A tryptophan set in a helix is the landmark of this site on ribonuclease P protein subunit p14, from jawed vertebrates. The binder, a nanobody, spans that helix and the strands beside it. Nothing here has been tested at the bench: the structures and all effects on binding are model predictions.

Target sequence: MPALATTYERIVYKNPSEYHYMKVCLEFQDHGVGLNAAQFKQLLISALKDLFGEVGAALPVDVLTYEEKTLSAILRICSSGLVKLWSSLTLLGSYKGKKCAFRVIQVSPFLLALSGNSRELILD

Starting nanobody: QVQLVESGGGLVQAGGSLRLSCAASGFTSGGILSWWYRQAPGKEREWVAAILSDESETWYADSVKGRFTISRDNAKNTVYLQMNSLKPEDTAVYYCNVIERPSYWRSYLYWGQGTQVTVSA

Structure prediction before any mutation:
Amino acid sequence: MPALATTYERIVYKNPSEYHYMKVCLEFQDHGVGLNAAQFKQLLISALKDLFGEVGAALPVDVLTYEEKTLSAILRICSSGLVKLWSSLTLLGSYKGKKCAFRVIQVSPFLLALSGNSRELILD
Amino acid sequence: QVQLVESGGGLVQAGGSLRLSCAASGFTSGGILSWWYRQAPGKEREWVAAILSDESETWYADSVKGRFTISRDNAKNTVYLQMNSLKPEDTAVYYCNVIERPSYWRSYLYWGQGTQVTVSA
């Protein structure tokens, strides 16, 4: 197989993903606001519900990692739900009366692409 | 005042092509994320394709992968949807959506009025 062998290999390597992964952090204007993992997950569901109603609230979102100190997480969502999740988080402006905003740091169909800083994913 | 204007819809035979445009004006900063939704009569809205403002990543619904291509011209603040191999089930009103982040703490979601795409058998 000539240069076509490399083309064939690249075609085989291209494997669309059922999921997308999102590295996010939540920022508050005021200091001292914290959320545990359960509260963080509930905030995600609430943001989805606010924009997309019960359809949004039912969307399965996995919190693969969560760091309470930095309010940062890696989320997994089926690819069909990516735009719903992304738009809902970006539009969120408050939590319990406190002004806040999500920052979507990176989005990828591959978890390893988010771990271009792979040392950050090994939290132990 | 932000406005989104979709254009490029129309009537086309199955197997044909259309190119939709979504021209944005009035933004104080560029959009962050742009996408297309579609809605057929009596059906729920379905997102179709999405693109980052820096064009680094695109995403497609399974129903359109391989047939539709989303792109962006940042100089014109315009998002495009190239639709090939159209099927009757692609018949819908197509809406462009843009999220703008004009300040550190505020993002806004904008919709256009939509453009009709009709695909005949």
């Amino acid at each position: 197989m000539p240069a076509l062998a490399t083309t064939y290999e690249r075609i085989v390597y291209k494997n669309p993903s059922e999921y997308h992964y999102m590295k996010v952090c939540l920022e508050f204007q005021d200091h001292g606001v914290g959320l545990n993992a359960a509260q963080f997950k509930q905030l995600l569901i609430s943001a989805l519900k606010d924009l997309f109603g019960e359809v949004g609230a039912a969307l399965p979102v996995d919190v693969l990692t969560y760091e309470e100190k930095t309010l940062s997480a890696i989320l997994r969502i089926c690819s069909s739900g990516l735009v719903k999740l992304w738009s809902s988080l970006t539009l969120l402006g408050s939590y319990k009366g406190k002004k806040c905003a999500f920052r979507v740091i990176q989005v990828s169909p591959f978890l390893l692409a988010l771990s271009g800083n792979s040392r950050e994913l090994i939290l132990d | 005042q932000v406005q989104l204007v979709e254009s490029g819809g129309g009537l086309v035979q199955a197997g044909g092509s259309l190119r939709l445009s979504c021209a944005a004006s009035g933004f104080t900063s560029g959009g962050i994320l742009s996408w297309w939704y579609r809605q057929a009569p009596g059906k729920e809205r379905e997102w179709v394709a999405a693109i980052l403002s820096d064009e680094s990543e695109t995403w497609y619904a399974d129903s359109v992968k391989g047939r539709f291509t989303i792109s962006r011209d940042n100089a014109k603040n315009t998002v495009y949807l190239q639709m090939n191999s159209l099927k009757p089930e692609d018949t819908a009103v197509y809406y462009c959506n843009v999220i703008e982040r004009p300040s550190y703490w505020r993002s806004y979601l904008y919709w256009g009025q939509g453009t009709q795409v009709t695909v005949s058998a």

Numbering runs sequentially along each chain, not by an antibody scheme. The target's tryptophan is W86, sharing its helix with L82, V83, K84, S87, T90 and L91. The nanobody's CDR1 and CDR2 face this helix, while CDR3 extends to the target's strands around E27 and F102. Each design is compared with the parent sequence, the best one so far.

## Design 1: R101D

The nanobody's R101, in CDR3, hydrogen-bonds to the backbone of target F102 and lies near the like-charged target R103. With aspartate in its place, predicted binding is greatly reduced. The model no longer settles on a reliable pose. Although a negative charge might seem to suit R103, arginine's reach to the backbone probably matters more.

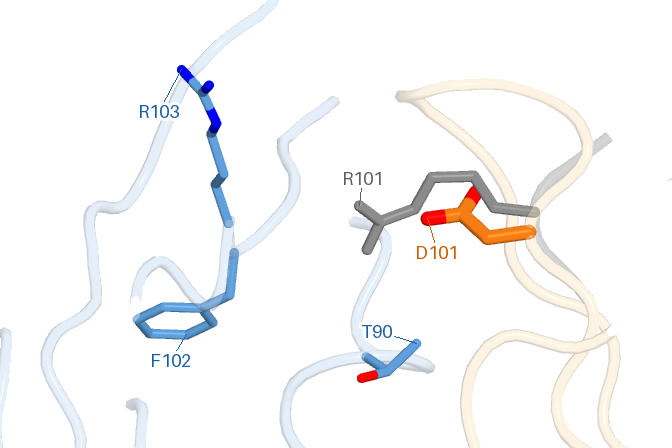
R101D beside target T90, F102 and R103, with the old side chain gray, the new one orange and target residues blue. In every panel, a dashed line is a polar contact in that particular model; the text counts only contacts that most of the models share.

## Design 2: E57F

In CDR2, E57 only grazes target V107. The phenylalanine replacement outperforms the parent sequence in silico by a wide margin and is carried forward. F57 lies against target L82, W86 and V107, while the nanobody's W59 gives up its contact with W86. An aromatic ring plausibly suits this nonpolar patch much better than a carboxylate, which is costly to strip of water.

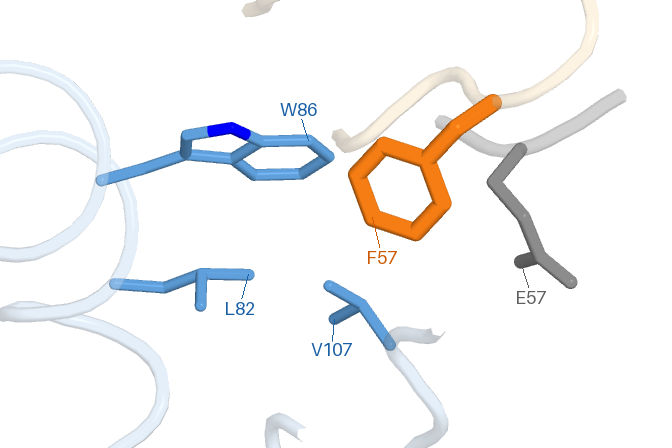
E57F with target L82, W86 and V107.

## Design 3: Y104F and L109E

Both replacements fall in CDR3, where Y104 hydrogen-bonds to target E27 and L109 rests on target L91. Predicted binding is improved, and both enter the parent sequence. F104 lacks the hydrogen bond but packs against target E27, A101, F102 and R103; E109 still touches L91. A closer fit of the ring to the strands may be responsible, though this design alone cannot separate the two changes.

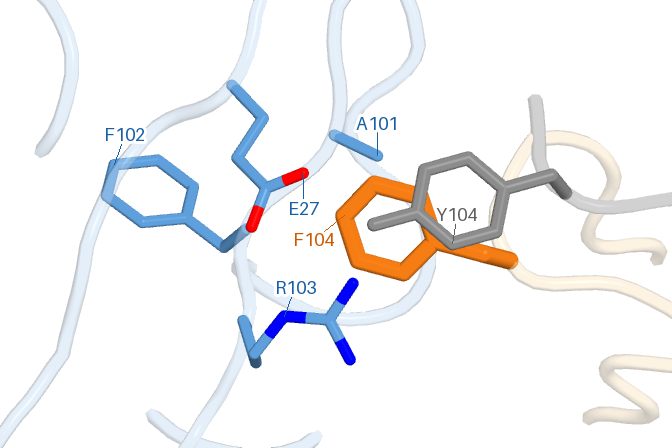
Y104F with target E27, A101, F102 and R103.

## Design 4: W35E and L52I

W35 in CDR1 covers target F52, V83, K84 and S87 and hydrogen-bonds to S87. The nanobody's L52, in CDR2, touches target V83 and W86. The pair of replacements underperforms badly in silico. E35 keeps only V83 and the bond to S87, I52 keeps only W86, and the nanobody shifts on the target. Exchanging a broad ring for a charge is a likely cause, but isoleucine may contribute.

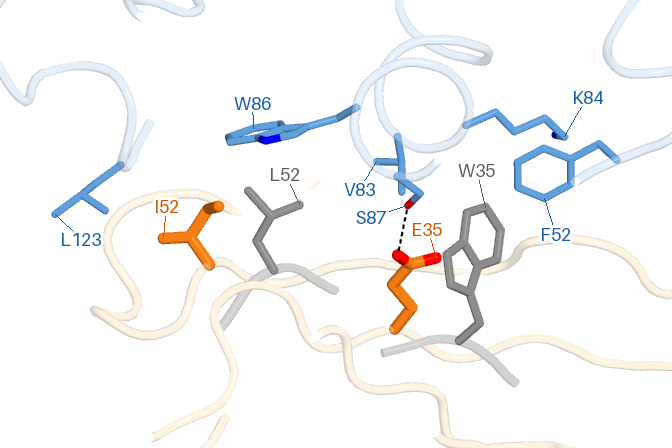
W35E and L52I with target F52, V83, K84, W86 and S87.

## Design 5: W105L and Y108E

In CDR3, W105 spreads over target E27, F28, Q29, K99, C100 and A101, and makes a backbone hydrogen bond with K99. Y108 just brushes target L91. Predicted binding falls sharply. L105 reaches only Q29, C100 and A101, and E108 remains peripheral. Leucine seems too small for this stretch of surface, although the added charge could also play a part.

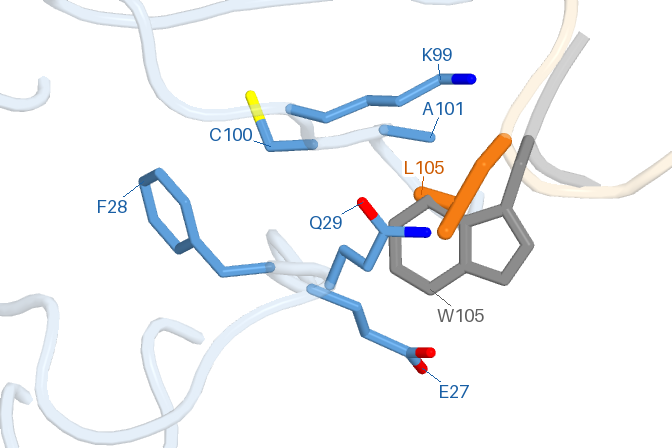
W105L with target E27, F28, Q29, K99, C100 and A101.

## Design 6: F104P

Proline replaces the CDR3 ring that lies on target E27, A101, F102 and R103. The result is a large reduction in predicted binding. P104 makes a backbone hydrogen bond to R103 but none of the ring's packing, and the nanobody's L33 and W35 lose contacts too. Proline probably leaves the surface uncovered while constraining the loop.

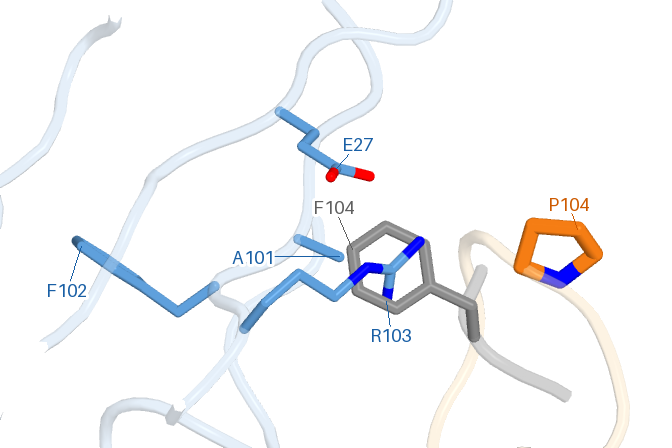
F104P with target E27, A101, F102 and R103.

## Design 7: F104Y

This replacement returns a hydroxyl to the ring that contacts target E27 and A101 through R103, leaving the nanobody's E109 in place. It underperforms the parent sequence in silico. Y104 regains the hydrogen bond to E27 but leaves A101 and F102, and the nanobody's R101 moves its backbone bond from target F102 to T90. Satisfying the hydroxyl may draw the ring out of its better position. The comparison supports a contribution from phenylalanine in design 3.

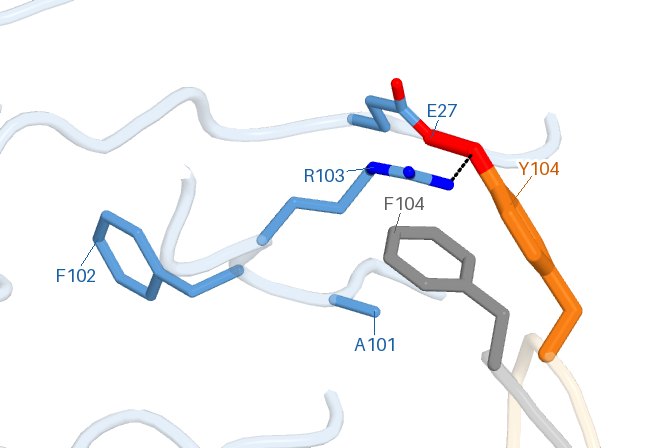
F104Y with target E27, A101, F102 and R103.

## Design 8: F104T

Threonine, small and branched, takes over from the phenylalanine on the target's strands. Predicted binding is reduced. T104 scarcely reaches target E27 and A101, and the nanobody loses hydrogen bonds from R101 to target F102 and from W105 to target K99. The ring appears to help seat its neighbors in CDR3.

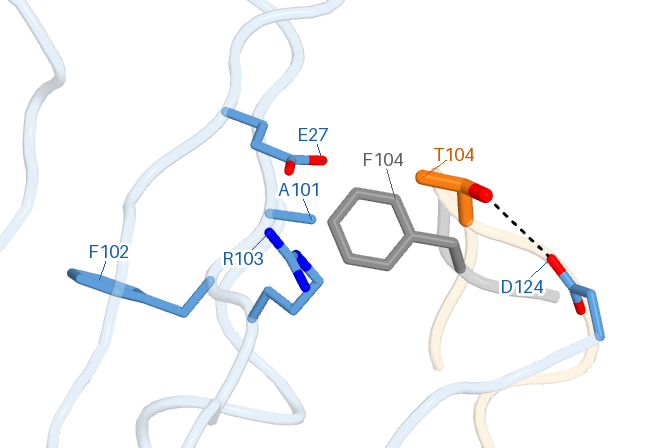
F104T with target E27, A101, F102, R103 and D124.

## Design 9: F104W

Here a larger aromatic group replaces the ring resting on target E27, A101, F102 and R103. In silico, the design falls far short of the parent sequence. W104 packs instead on target F28, Q29, K99, C100 and A101, ground the nanobody's W105 occupies in the parent, and CDR1 loses contacts. The indole is probably too large for the phenylalanine's place and rearranges the loop.

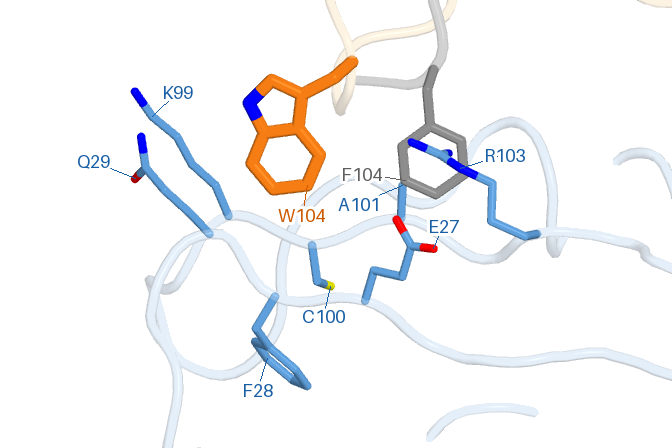
F104W with target E27, F28, Q29, K99, C100, A101 and R103.

## Design 10: L52Y and T58M

In CDR2, L52 contacts target V83 and W86, while T58 makes only a glancing contact with V83. Together the replacements greatly reduce predicted binding. Y52 retains W86 alone, M58 has no persistent partner, and the nanobody's L33 and R101 stop packing on target T90. Tyrosine may crowd the helix, but neither change is tested alone.

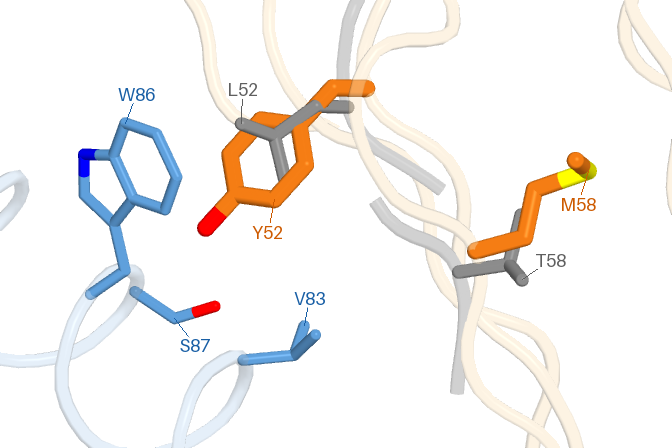
L52Y and T58M with target V83, W86 and S87.

## Design 11: W35Y

The CDR1 tryptophan spanning target F52, V83, K84 and S87 becomes tyrosine. Predicted binding drops steeply. Y35 hydrogen-bonds to S87 but packs only on V83, and the pose moves, costing CDR2 contacts. Since glutamate and tyrosine both preserve the hydrogen bond, the breadth of the indole is probably what counts.

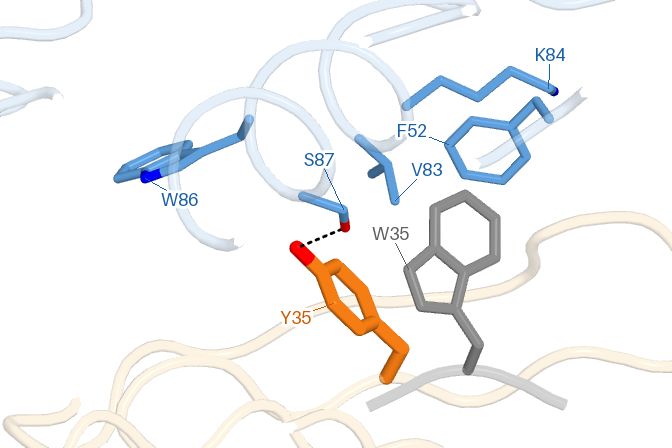
W35Y with target F52, V83, K84, W86 and S87.

## Design 12: L33W

L33 in CDR1 sits against target W86, S87 and T90. Tryptophan here improves predicted binding, and the design becomes the parent sequence. W33 keeps those contacts, adds V83 and hydrogen-bonds to T90. The indole likely suits this mixed surface by offering both a flat face and a donor, outweighing some lost CDR2 contacts.

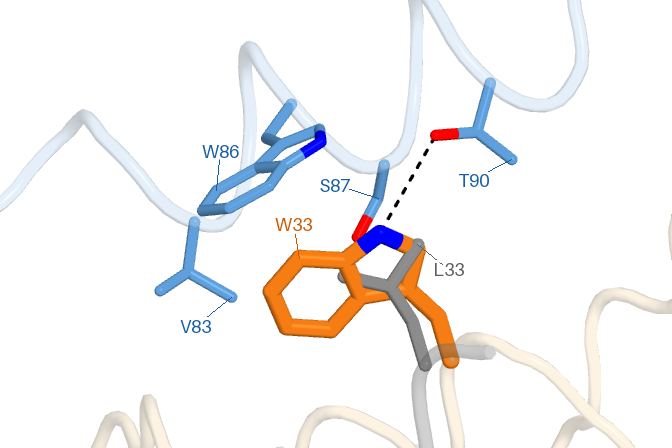
L33W with target V83, W86, S87 and T90.

## Design 13: R101Q and F104N

Two CDR3 residues become amides: R101, bonded to the backbone of target F102, and F104, lying over target E27 and A101 through R103. The design underperforms in silico. Q101 only skims target T90 and R103, N104 engages R103 alone, and the nanobody's W105 releases target K99. Both losses echo earlier designs, so either may be responsible.

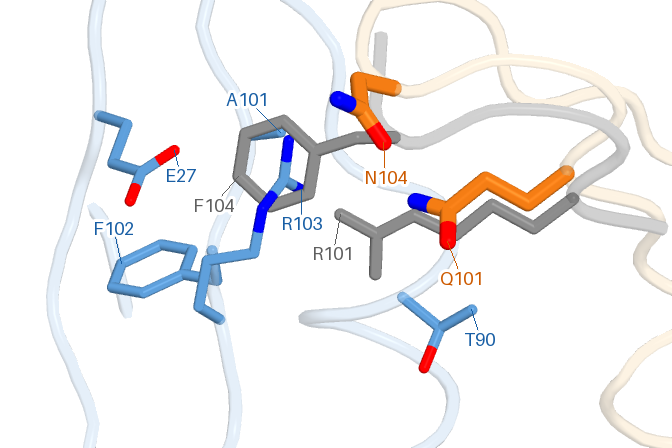
F104N and R101Q with target E27, T90, A101, F102 and R103.

## Design 14: W33L and T58F

W33 packs along the target helix from V83 to T90 and hydrogen-bonds to T90; T58 lies at the edge of target V83. With these replacements, predicted binding is reduced. L33 loses V83 and the hydrogen bond, while F58 makes hardly more contact than threonine. This mirrors design 12 and points to the loss of tryptophan, without excluding an effect of F58.

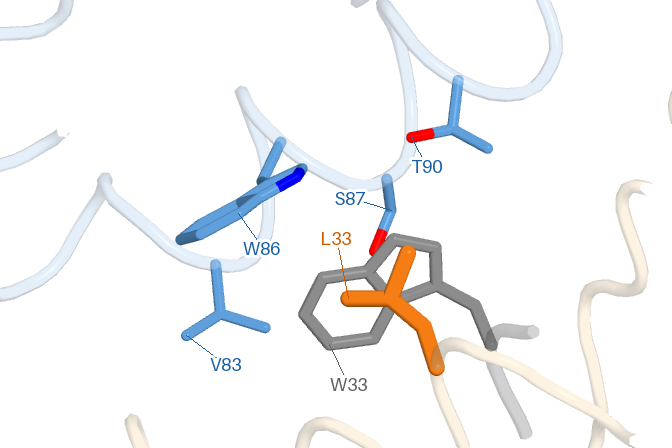
W33L with target V83, W86, S87 and T90.

## Design 15: W105F and S107R

W105 covers target E27 through Q29 and K99 through A101. Its CDR3 neighbor S107 touches target L91 and hydrogen-bonds to its backbone. Predicted binding is essentially unchanged, and the parent sequence stays. F105 covers the same residues without the backbone bond to K99, while R107 keeps the L91 interactions and adds target G93. A smaller aromatic ring may suffice, unless arginine is offsetting a loss.

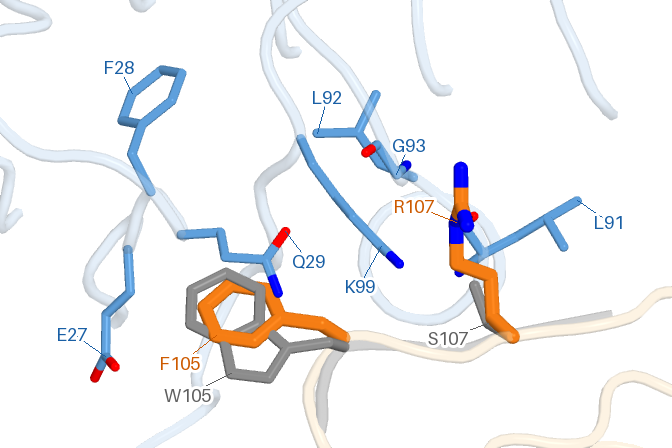
W105F and S107R with target E27, F28, Q29, L91, L92, G93 and K99.

## What the target asks of a binder

The best sequence is design 12, which carries L33W, E57F, Y104F and L109E and far outperforms the starting nanobody in silico.

Final nanobody: QVQLVESGGGLVQAGGSLRLSCAASGFTSGGIWSWWYRQAPGKEREWVAAILSDESFTWYADSVKGRFTISRDNAKNTVYLQMNSLKPEDTAVYYCNVIERPSFWRSYEYWGQGTQVTVSA

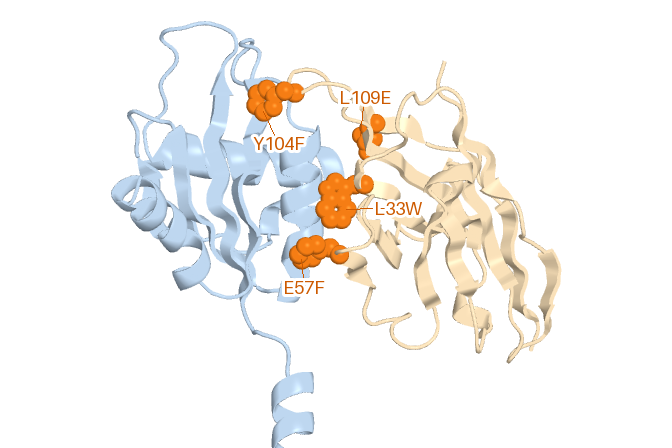
The whole final complex, with the target pale blue, the nanobody pale orange and side chains that differ from the start as orange spheres.

Along the target helix, the predictions favor broad aromatic side chains: tryptophan at nanobody position 35 over V83, K84 and S87, tryptophan at 33 beside W86 and T90, and phenylalanine at 57 against L82 and W86. Leucine is the safer choice at nanobody position 52, though its alternatives appear only in pairs.

On the target's strands, they favor arginine at nanobody position 101 to reach the F102 backbone, phenylalanine at 104, and an aromatic ring at 105. The separate value of the nanobody's E109 is unknown.

The predictions argue against aspartate at 101, against glutamate or tyrosine at 35, and against making the ring at 104 larger or more polar, or removing it. At 35 and 104 in particular, a hydrogen bond does not appear to make up for lost packing.